# An antibody Fv against a DUF6894 family protein

The starting design is an antibody Fv, made of heavy-chain (HC) and light-chain (LC) variable domains, set against a DUF6894 family protein from Methylobacterium crusticola. All structures and binding effects described here are computed, not measured.

Target sequence: MPRFYFDLREGTQFTADEEGLDYPDLDAAEREAMLVAAEIAKDQLPRGRVREIAVDLRDQHGLRLLTATVSLRIEPAHSRRTARPRLNPATRPGSR

Starting design: VH: DVQLQESGPSLVKPSQTLSLTCSVTGDSITSDQWSWIRKFPGNRLEYMGYVNLDGNTGYNPSLKSRISITRDTSKNQYYLDLNSVTTEDTATYYCANPSSGYWGQGTLVTVSA VL: DIVLTQSPATLSVTPGNSVSLSCRASQSVDRILHWYQQKSHESPRLLIKFASTLESGIPSRFSGSGSGTDFTLSINSVETEDFGMYFCQQLSSDPFTFGGGTKLEIK

Structure prediction before any mutation:
């Protein structure tokens, strides 16, 4: 089975995978890259130190085949449920 | 945004060494693979070789005895040396990132007495 | 070395019509194949990466398909700006060879 490498990008920090893991093909390695990105993002993004986690998938020649990126965005919500719960449509702005 | 720019002489005499520099901005050359590609008259593209994240290289076997690709990580530059050139090495030389498809503008190198 | 054979060598088309360009590999390259456009006096521009992924900023009239040894670049409703050379490149095996190109020209 070919060996693939999963490099990690956390903000400006880049960590190359020196070990690698074997997968039967690119499709299998791609699925793993998505899982690795999701797992790291789940742990790291809520800490607020970085806005995104990216995993670069490399083959044995060092060619970057794809990047799986997970980002977290928190936007202030309009307080539609607490501001005007049952106003008639003419006086209630669209729930923003 | 990643940018690549080739620099070096546009004229080289036969038997000399062709030396080119690729200056990379917008990304670190230690976090990806970087390559040299040339285009001959007549629109034939030839992949020449690469330097990897760790500094290891891979060369087209047709050039292996004559080619050297090196880098200077402090300048964020990588280099092509092609030894013992002949008129058949006349081409436009590009530096490129094969994964992202970013190419430099290319530099024409003519090998002529 | 993996040989990429592109056909046809030249393709004449009236703007507004659709075309397909072929790239055939001498052995399987999985889906690790790029398509480039190169106009006169310009650097190659990546259109499609990994057989079918449209590069950001490339018009949606471009699409790619295929896996293994047979690959197709399709251009729906060709525009005058699309005329030029088209190359495929495999990145599955060293050296990462290119096809000989297809010239797309106005009919």
């Amino acid at each position: 089975m070919p060996r693939f490498y999963f490099d990690l990008r956390e903000g400006t920090q880049f960590t190359a995978d020196e070990e690698g893991l074997d997968y039967p093909d690119l499709d299998a390695a791609e699925r793993e890259a998505m899982l690795v990105a999701a797992e790291i993002a789940k742990d790291q993004l809520p800490r607020g130190r970085v806005r995104e986690i990216a995993v670069d998938l490399r083959d044995q020649h060092g060619l970057r085949l794809l990047t799986a990126t997970v980002s977290l965005r928190i936007e202030p919500a309009h307080s539609r449920r607490t501001a005007r719960p049952r106003l008639n449509p003419a006086t209630r702005p669209g729930s923003r | 945004d990643v940018q690549l720019q080739e620099s070096g002489p546009s004229l080289v005499k036969p038997s000399q060494t062709l030396s080119l520099t690729c200056s990379v901005t917008g990304d670190s050359i230690t976090s990806d693979q970087w390559s040299w590609i040339r285009k001959f008259p007549g629109n034939r593209l030839e992949y020449m070789g690469y330097v990897n994240l760790d500094g290891n290289t891979g060369y087209n076997p047709s050039l292996k005895s004559r080619i050297s690709i090196t880098r200077d990580t402090s300048k964020n530059q990588y280099y092509l040396d092609l030894n013992s050139v002949t008129t058949e090495d006349t081409a436009t030389y590009y530096c490129a990132n094969p994964s992202s498809g970013y190419w430099g503008q290319g530099t024409l190198v003519t090998v002529s007495a | 070395d993996i040989v990429l054979t592109q056909s046809p060598a030249t393709l004449s088309v009236t703007p507004g019509n659709s075309v397909s360009l072929s790239c055939r590999a001498s052995q399987s390259v999985d889906r690790i194949l790029h398509w480039y456009q190169q106009k006169s006096h310009e650097s190659p521009r990546l259109l499609i990466k990994f057989a079918s992924t449209l590069e950001s900023g490339i018009p949606s009239r471009f699409s790619g398909s295929g896996s293994g040894t047979d690959f197709t670049l399709s251009i729906n409703s060709v525009e005058t700006e699309d005329f030029g050379m088209y190359f495929c490149q495999q990145l599955s095996s060293d050296p990462f060879t290119f096809g000989g190109g297809t010239k797309l020209e106005i009919k």

Numbering runs sequentially along each chain and follows no antibody scheme. Residues marked HC or LC belong to the binder, and the others to the target.

The Fv sits over the target loop that runs from Asp59 to Arg64. HC Gln33 and HC Asn52 hydrogen-bond to the backbone of His61, while LC Phe96 lies against its side chain. HC Pro98 and LC Leu91 cover Leu63. Arg64 forms a salt bridge with HC Asp32 and a backbone hydrogen bond with HC Ser99.

On one flank, HC Ser31 and HC Leu53 meet the strand residues Arg9, Phe14 and Arg58. On the other, LC Ile32 and LC Phe50 rest on Leu65, and LC Arg31 reaches a target helix. Each new design is built from the running best and compared with it.

## The helix edge

Introduce LC Arg31→Lys and the prediction is essentially no shift in binding. In CDR-L1, the arginine lies against target Leu26 and forms salt bridges with Asp27 and Glu30. Lysine keeps the charge but makes no steady contact, and the HC Gln33–Gly62 and LC Ile32–Leu65 contacts also lapse. These salt bridges may be worth less than they appear, as often happens where water competes for the charges. The arginine stays.

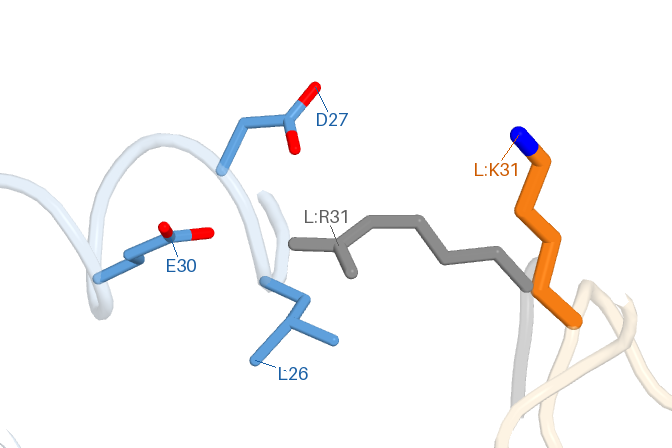
LC Arg31→Lys beside target Leu26, Asp27 and Glu30, with the old side chain gray, the new one orange and the target's residues blue. The close-ups each come from a single predicted structure, whose polar contacts are dashed; only those that persist from model to model count as bonds in the text.

## Around His61 and the neighboring strands

According to the prediction, the variant with HC Tyr50→His and LC Asp94→Val binds better than the running best. Both original residues only graze target His61. In CDR-H2, the smaller histidine now hydrogen-bonds to the His61 backbone, while in CDR-L3, valine offers His61 a nonpolar surface in place of a carboxylate. HC Gln33 gains contact with Leu63, and LC Ser92 adds a backbone hydrogen bond to His61.

A closer fit around the loop is a plausible explanation, although neither mutation can be credited separately. Both are carried forward.

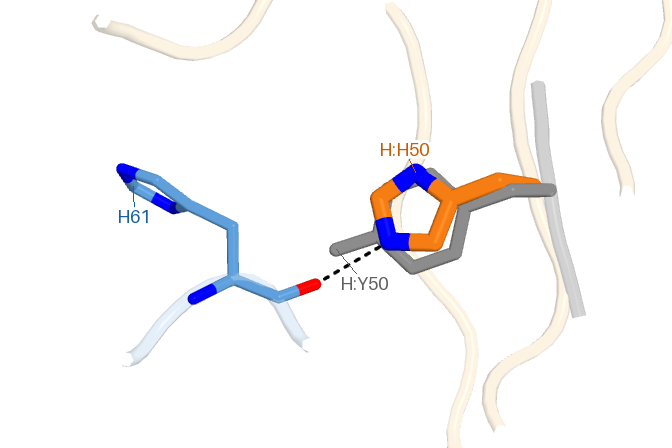
HC Tyr50→His beside target His61.

The combination of HC His50→Tyr, HC Leu53→Ile and HC Pro98→Ala is expected to weaken the complex greatly. The restored tyrosine lies against target His61 without the histidine's hydrogen bond. Isoleucine, which branches closer to the backbone than leucine, loses Phe14 and scarcely reaches Arg58. In CDR-H3, alanine keeps little of the proline's contact with Leu63, and HC Gln33 loses that residue too. With several parts of the interface loosening together, the cost cannot be apportioned. None of the mutations is kept.

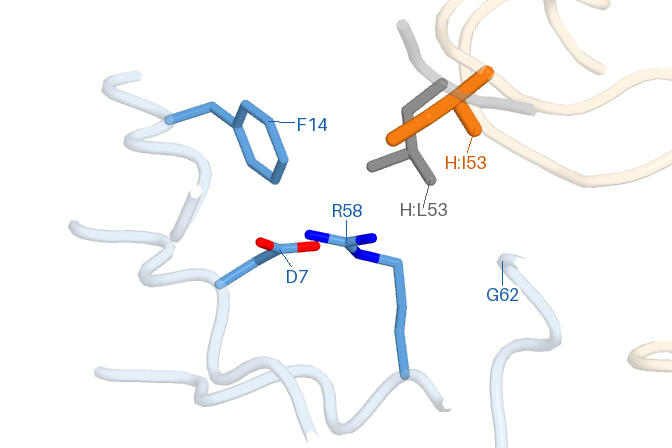
HC Leu53→Ile with target Asp7, Phe14, Arg58 and Gly62.

For HC Ser100→Asn with LC Phe96→Leu, the computed result is far worse than the running best. Beforehand, the serine brushes target Arg64 and the phenylalanine lies against His61. Afterward, the Fv cannot be placed on the target with confidence, so there are no reliable new contacts to interpret. Losing an aromatic ring beside the loop could matter, but the asparagine could also be responsible. Both mutations are dropped.

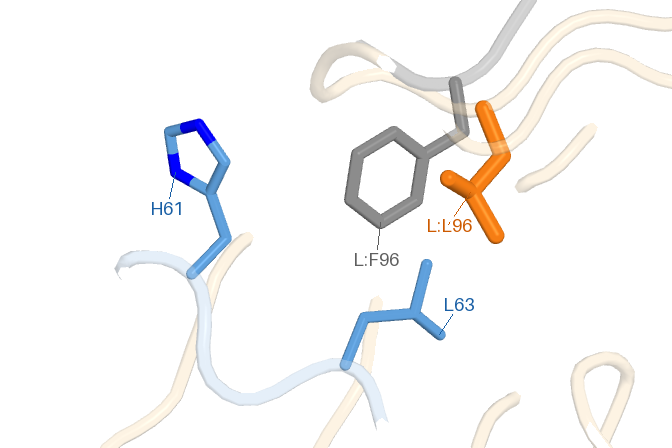
LC Phe96→Leu with target His61 and Leu63.

With LC Phe96→Tyr alone, predicted binding improves. Tyrosine retains the ring and adds a hydroxyl, yet it touches target His61 and Leu63 only lightly, where phenylalanine sits firmly against His61. HC Gln33 and HC Pro98 lose their packing on Leu63, and the LC Ser92 hydrogen bond disappears. The contacts do not explain the gain, but it belongs to this one mutation, and Tyr96 joins the running best.

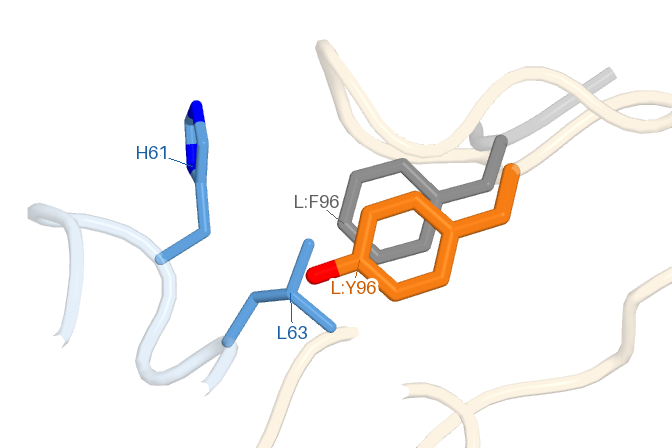
LC Phe96→Tyr with target His61 and Leu63.

## Arg64 and the light-chain flank

Introduce HC Ser99→Ala, HC Ser100→Asp and LC Phe50→Met together, and the model gives an improvement in binding. Alanine gives up the hydrogen bond to the target Arg64 backbone but still rests against that residue. Aspartate turns a glancing contact into a salt bridge, so Arg64 now has carboxylate partners from both CDR-H1 and CDR-H3. In CDR-L2, flexible methionine takes over the phenylalanine's contact with Leu65. The HC Ser31–Arg9 hydrogen bond and the HC Gln33–Leu63 contact also reappear.

The added charge pairing is an attractive explanation, though this design does not isolate it. All three mutations are carried forward.

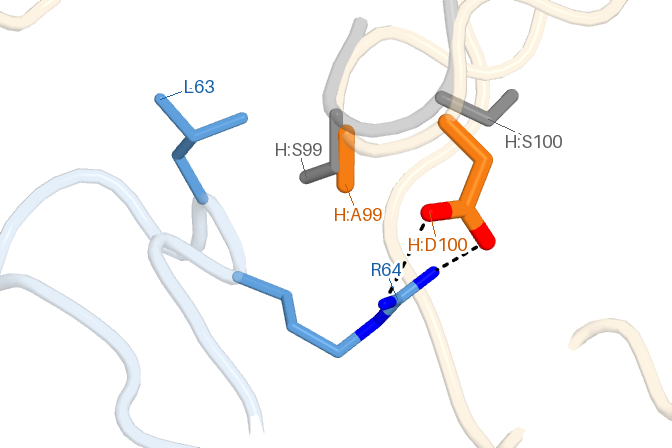
HC Ser99→Ala and HC Ser100→Asp with target Leu63 and Arg64.

The variant carrying HC Asp32→Gln, LC Asp30→Leu and LC Arg31→Gln is predicted to bind worse than the running best. HC Gln32 reaches target Arg64, but with a neutral hydrogen bond in place of the salt bridge. LC Leu30 loses the aspartate's faint contact with Leu26. LC Gln31 only skims Leu26 and no longer pairs with Asp27 or Glu30. The HC Ser31–Arg9 and LC Met50–Leu65 contacts go as well.

Since lysine at LC 31 lost the helix salt bridges without apparent cost, suspicion falls on HC 32. Lysine did preserve the positive charge, however, so the light-chain mutations may contribute. The design is set aside.

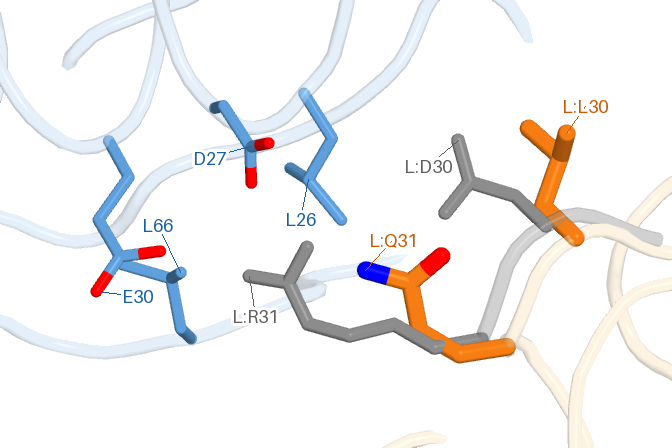
LC Arg31→Gln and LC Asp30→Leu with target Leu26, Asp27, Glu30 and Leu66.

On its own, HC Asp32→Gly is expected to weaken the complex. Glycine has no side chain to offer target Arg64, and neighboring HC Ser31 loses both Arg9 and Phe14. New contacts of HC Asn52 with Gly62 and LC Ile32 with Leu26 evidently do not compensate. The aspartate probably supplies useful charge pairing and may also steady CDR-H1, which glycine would make more flexible. Asp32 is retained.

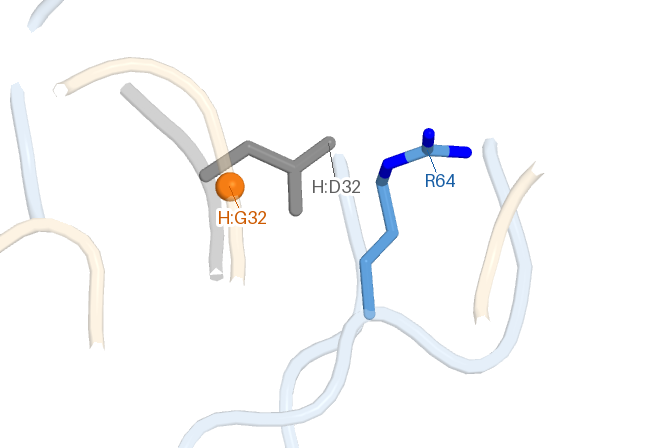
HC Asp32→Gly beside target Arg64.

## CDR-H2 and its partners

For HC Asn56→Asp, the computed result is about equivalent to the running best. Neither side chain makes steady contact with the target, so the added charge has no evident partner. The HC Ser31 hydrogen bond to Arg9 disappears with no clear penalty, suggesting that it is dispensable. The running best keeps Asn56.

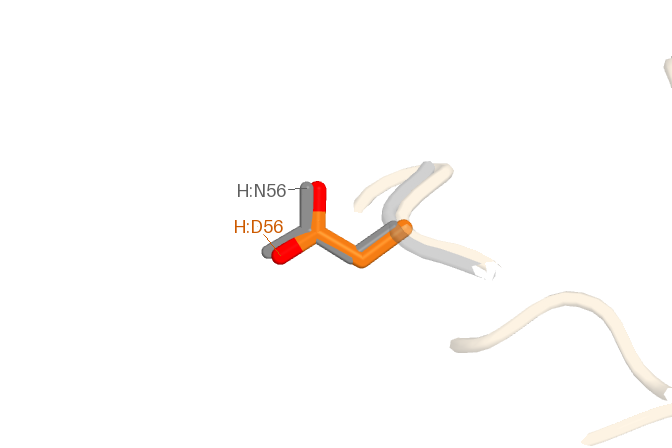
HC Asn56→Asp, with no target residue close enough to be drawn.

When HC Asn52→Ser is paired with LC Ile32→Thr, predicted binding worsens. Serine preserves the asparagine's hydrogen bond to the target His61 backbone. Threonine, smaller and more polar than isoleucine, trades firm packing on Leu65 for marginal contact with Leu63 and Leu65. Poorer coverage of these leucines is a reasonable inference, although a cost from the serine cannot be excluded. Neither mutation is adopted.

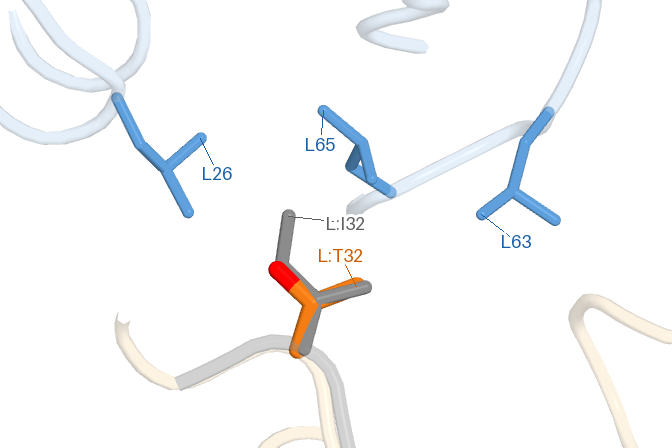
LC Ile32→Thr with target Leu26, Leu63 and Leu65.

Introduce HC Asp32→Gly with HC Leu53→Phe and a steep decline in binding is predicted. Glycine again removes the salt bridge to target Arg64, and HC Ser31 again loses Arg9 and Phe14. Phenylalanine keeps the leucine's contact with Arg58 but not with Phe14. HC Gln33 also leaves Gly62, while LC Ile32 picks up Leu26.

Because glycine alone is less damaging, the phenylalanine appears to add a cost in this setting, perhaps because its rigid ring fits the strand surface poorly. The running best stands.

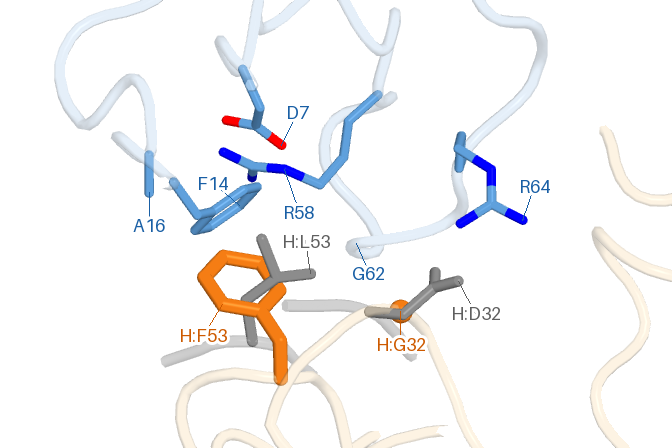
HC Leu53→Phe and HC Asp32→Gly with target Asp7, Phe14, Ala16, Arg58, Gly62 and Arg64.

According to the prediction, HC Leu53→Gln binds worse than the running best. Glutamine stays against target Arg58 and gains a hydrogen bond to the Gly62 backbone, but it loses Phe14. The HC Ser31–Arg9 and HC Gln33–Leu63 contacts are lost too. Isoleucine, phenylalanine and glutamine all give up Phe14, suggesting that leucine's shape matters alongside its nonpolar character. Leu53 stays.

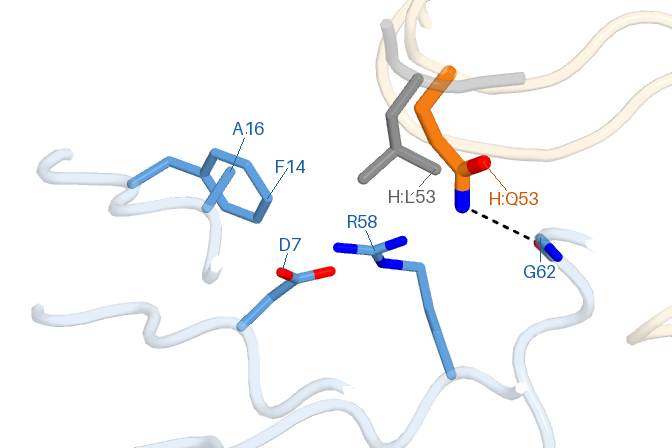
HC Leu53→Gln with target Asp7, Phe14, Ala16, Arg58 and Gly62.

## The target loop and its margins

The reversion HC Ala99→Ser is expected to leave the complex about as strong as before. Serine rests against target Arg64, as alanine does, and restores the hydrogen bond to its backbone. Packing appears between HC Asn52 and Gly62, HC Pro98 and Leu63, and LC Ile32 and Leu26, while the HC Ser31–Arg9 and LC Met50–Leu65 contacts fade.

Either small residue seems to serve, so the earlier three-mutation gain probably comes from HC Asp100, LC Met50 or both. Ala99 remains.

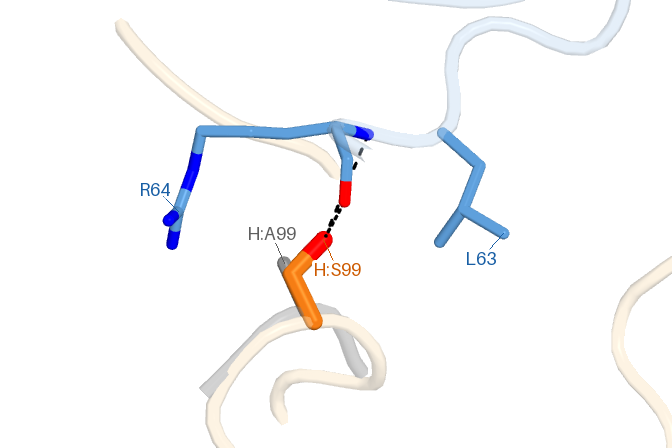
HC Ala99→Ser with target Leu63 and Arg64.

For LC Asp30→Ser, the calculation comes out level with the running best. Both residues sit at the edge of the interface, just brushing target Leu26, and the only added contact is between LC Ile32 and Leu26. The negative charge here seems neither to help nor to hinder much. The aspartate is left in place.

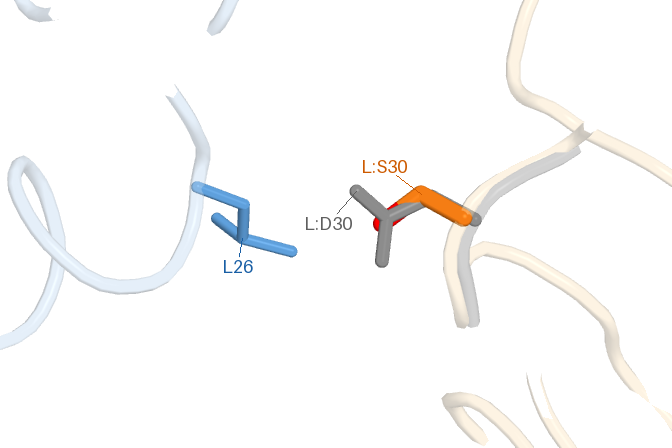
LC Asp30→Ser beside target Leu26.

With HC Gln33→Asp, predicted binding worsens sharply. Glutamine lies along target Gly62 and Leu63 and hydrogen-bonds to the His61 backbone. The shorter aspartate keeps Leu63 but loses the other partners, bonding instead to the Arg64 backbone. HC Asn52 loses its own bond to His61 and HC Ser31 leaves Phe14, although LC Ile32 and LC Met50 gain Leu26.

Aspartate lacks glutamine's reach and its amide hydrogen-bond donor, and it may also be costly to bury a charge here. Gln33 is retained.

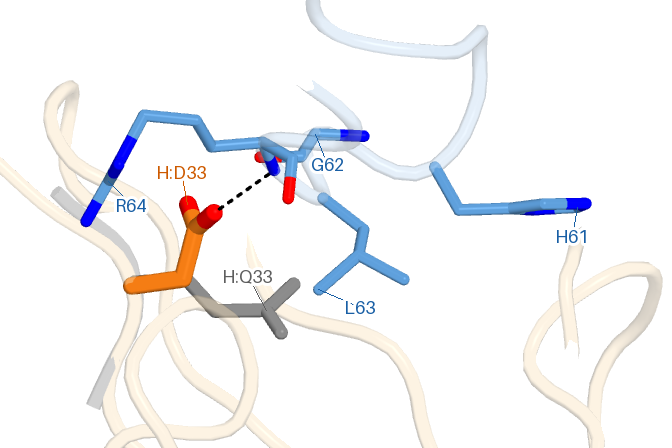
HC Gln33→Asp with target His61, Gly62, Leu63 and Arg64.

## The complete interface

The best design overall is the one produced by adding HC Ser99→Ala, HC Ser100→Asp and LC Phe50→Met to the earlier HC Tyr50→His, LC Asp94→Val and LC Phe96→Tyr. It is predicted to bind far better than the starting design, and its interface is modelled with confidence.

Final design: VH: DVQLQESGPSLVKPSQTLSLTCSVTGDSITSDQWSWIRKFPGNRLEYMGHVNLDGNTGYNPSLKSRISITRDTSKNQYYLDLNSVTTEDTATYYCANPADGYWGQGTLVTVSA VL: DIVLTQSPATLSVTPGNSVSLSCRASQSVDRILHWYQQKSHESPRLLIKMASTLESGIPSRFSGSGSGTDFTLSINSVETEDFGMYFCQQLSSVPYTFGGGTKLEIK

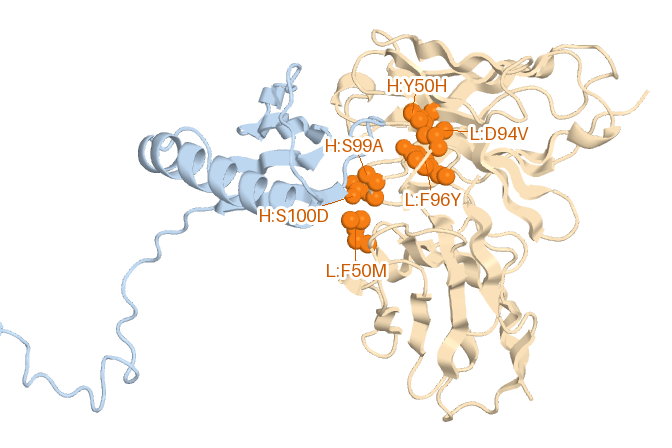
The whole final complex, with the target pale blue, the binder pale orange and the side chains that differ from the start shown as orange spheres.

## What the target asks of a binder

The predictions favor a close fit around the target loop from His61 to Arg64. Neutral polar side chains at HC Gln33, His50 and Asn52 engage the His61 backbone, with LC Val94 alongside and tyrosine preferred to phenylalanine at LC 96. Arg64 is paired with carboxylates at HC 32 and HC 100, of which Asp32 has the more direct support. HC 99 accepts alanine or serine.

The flanks appear to favor well-fitted nonpolar side chains: HC Leu53 on Phe14 and Arg58, LC Leu91 on Leu63, and LC Ile32 and Met50 on Leu65. HC 56 and LC 30 tolerate modest changes, and lysine can stand in for LC Arg31.

The predictions argue most clearly against aspartate at HC 33, removing the carboxylate at HC 32, and replacements at HC 53 that abandon Phe14. Smaller residues at LC 32, LC 96 and HC 98 also call for caution, though each was tried only alongside other mutations.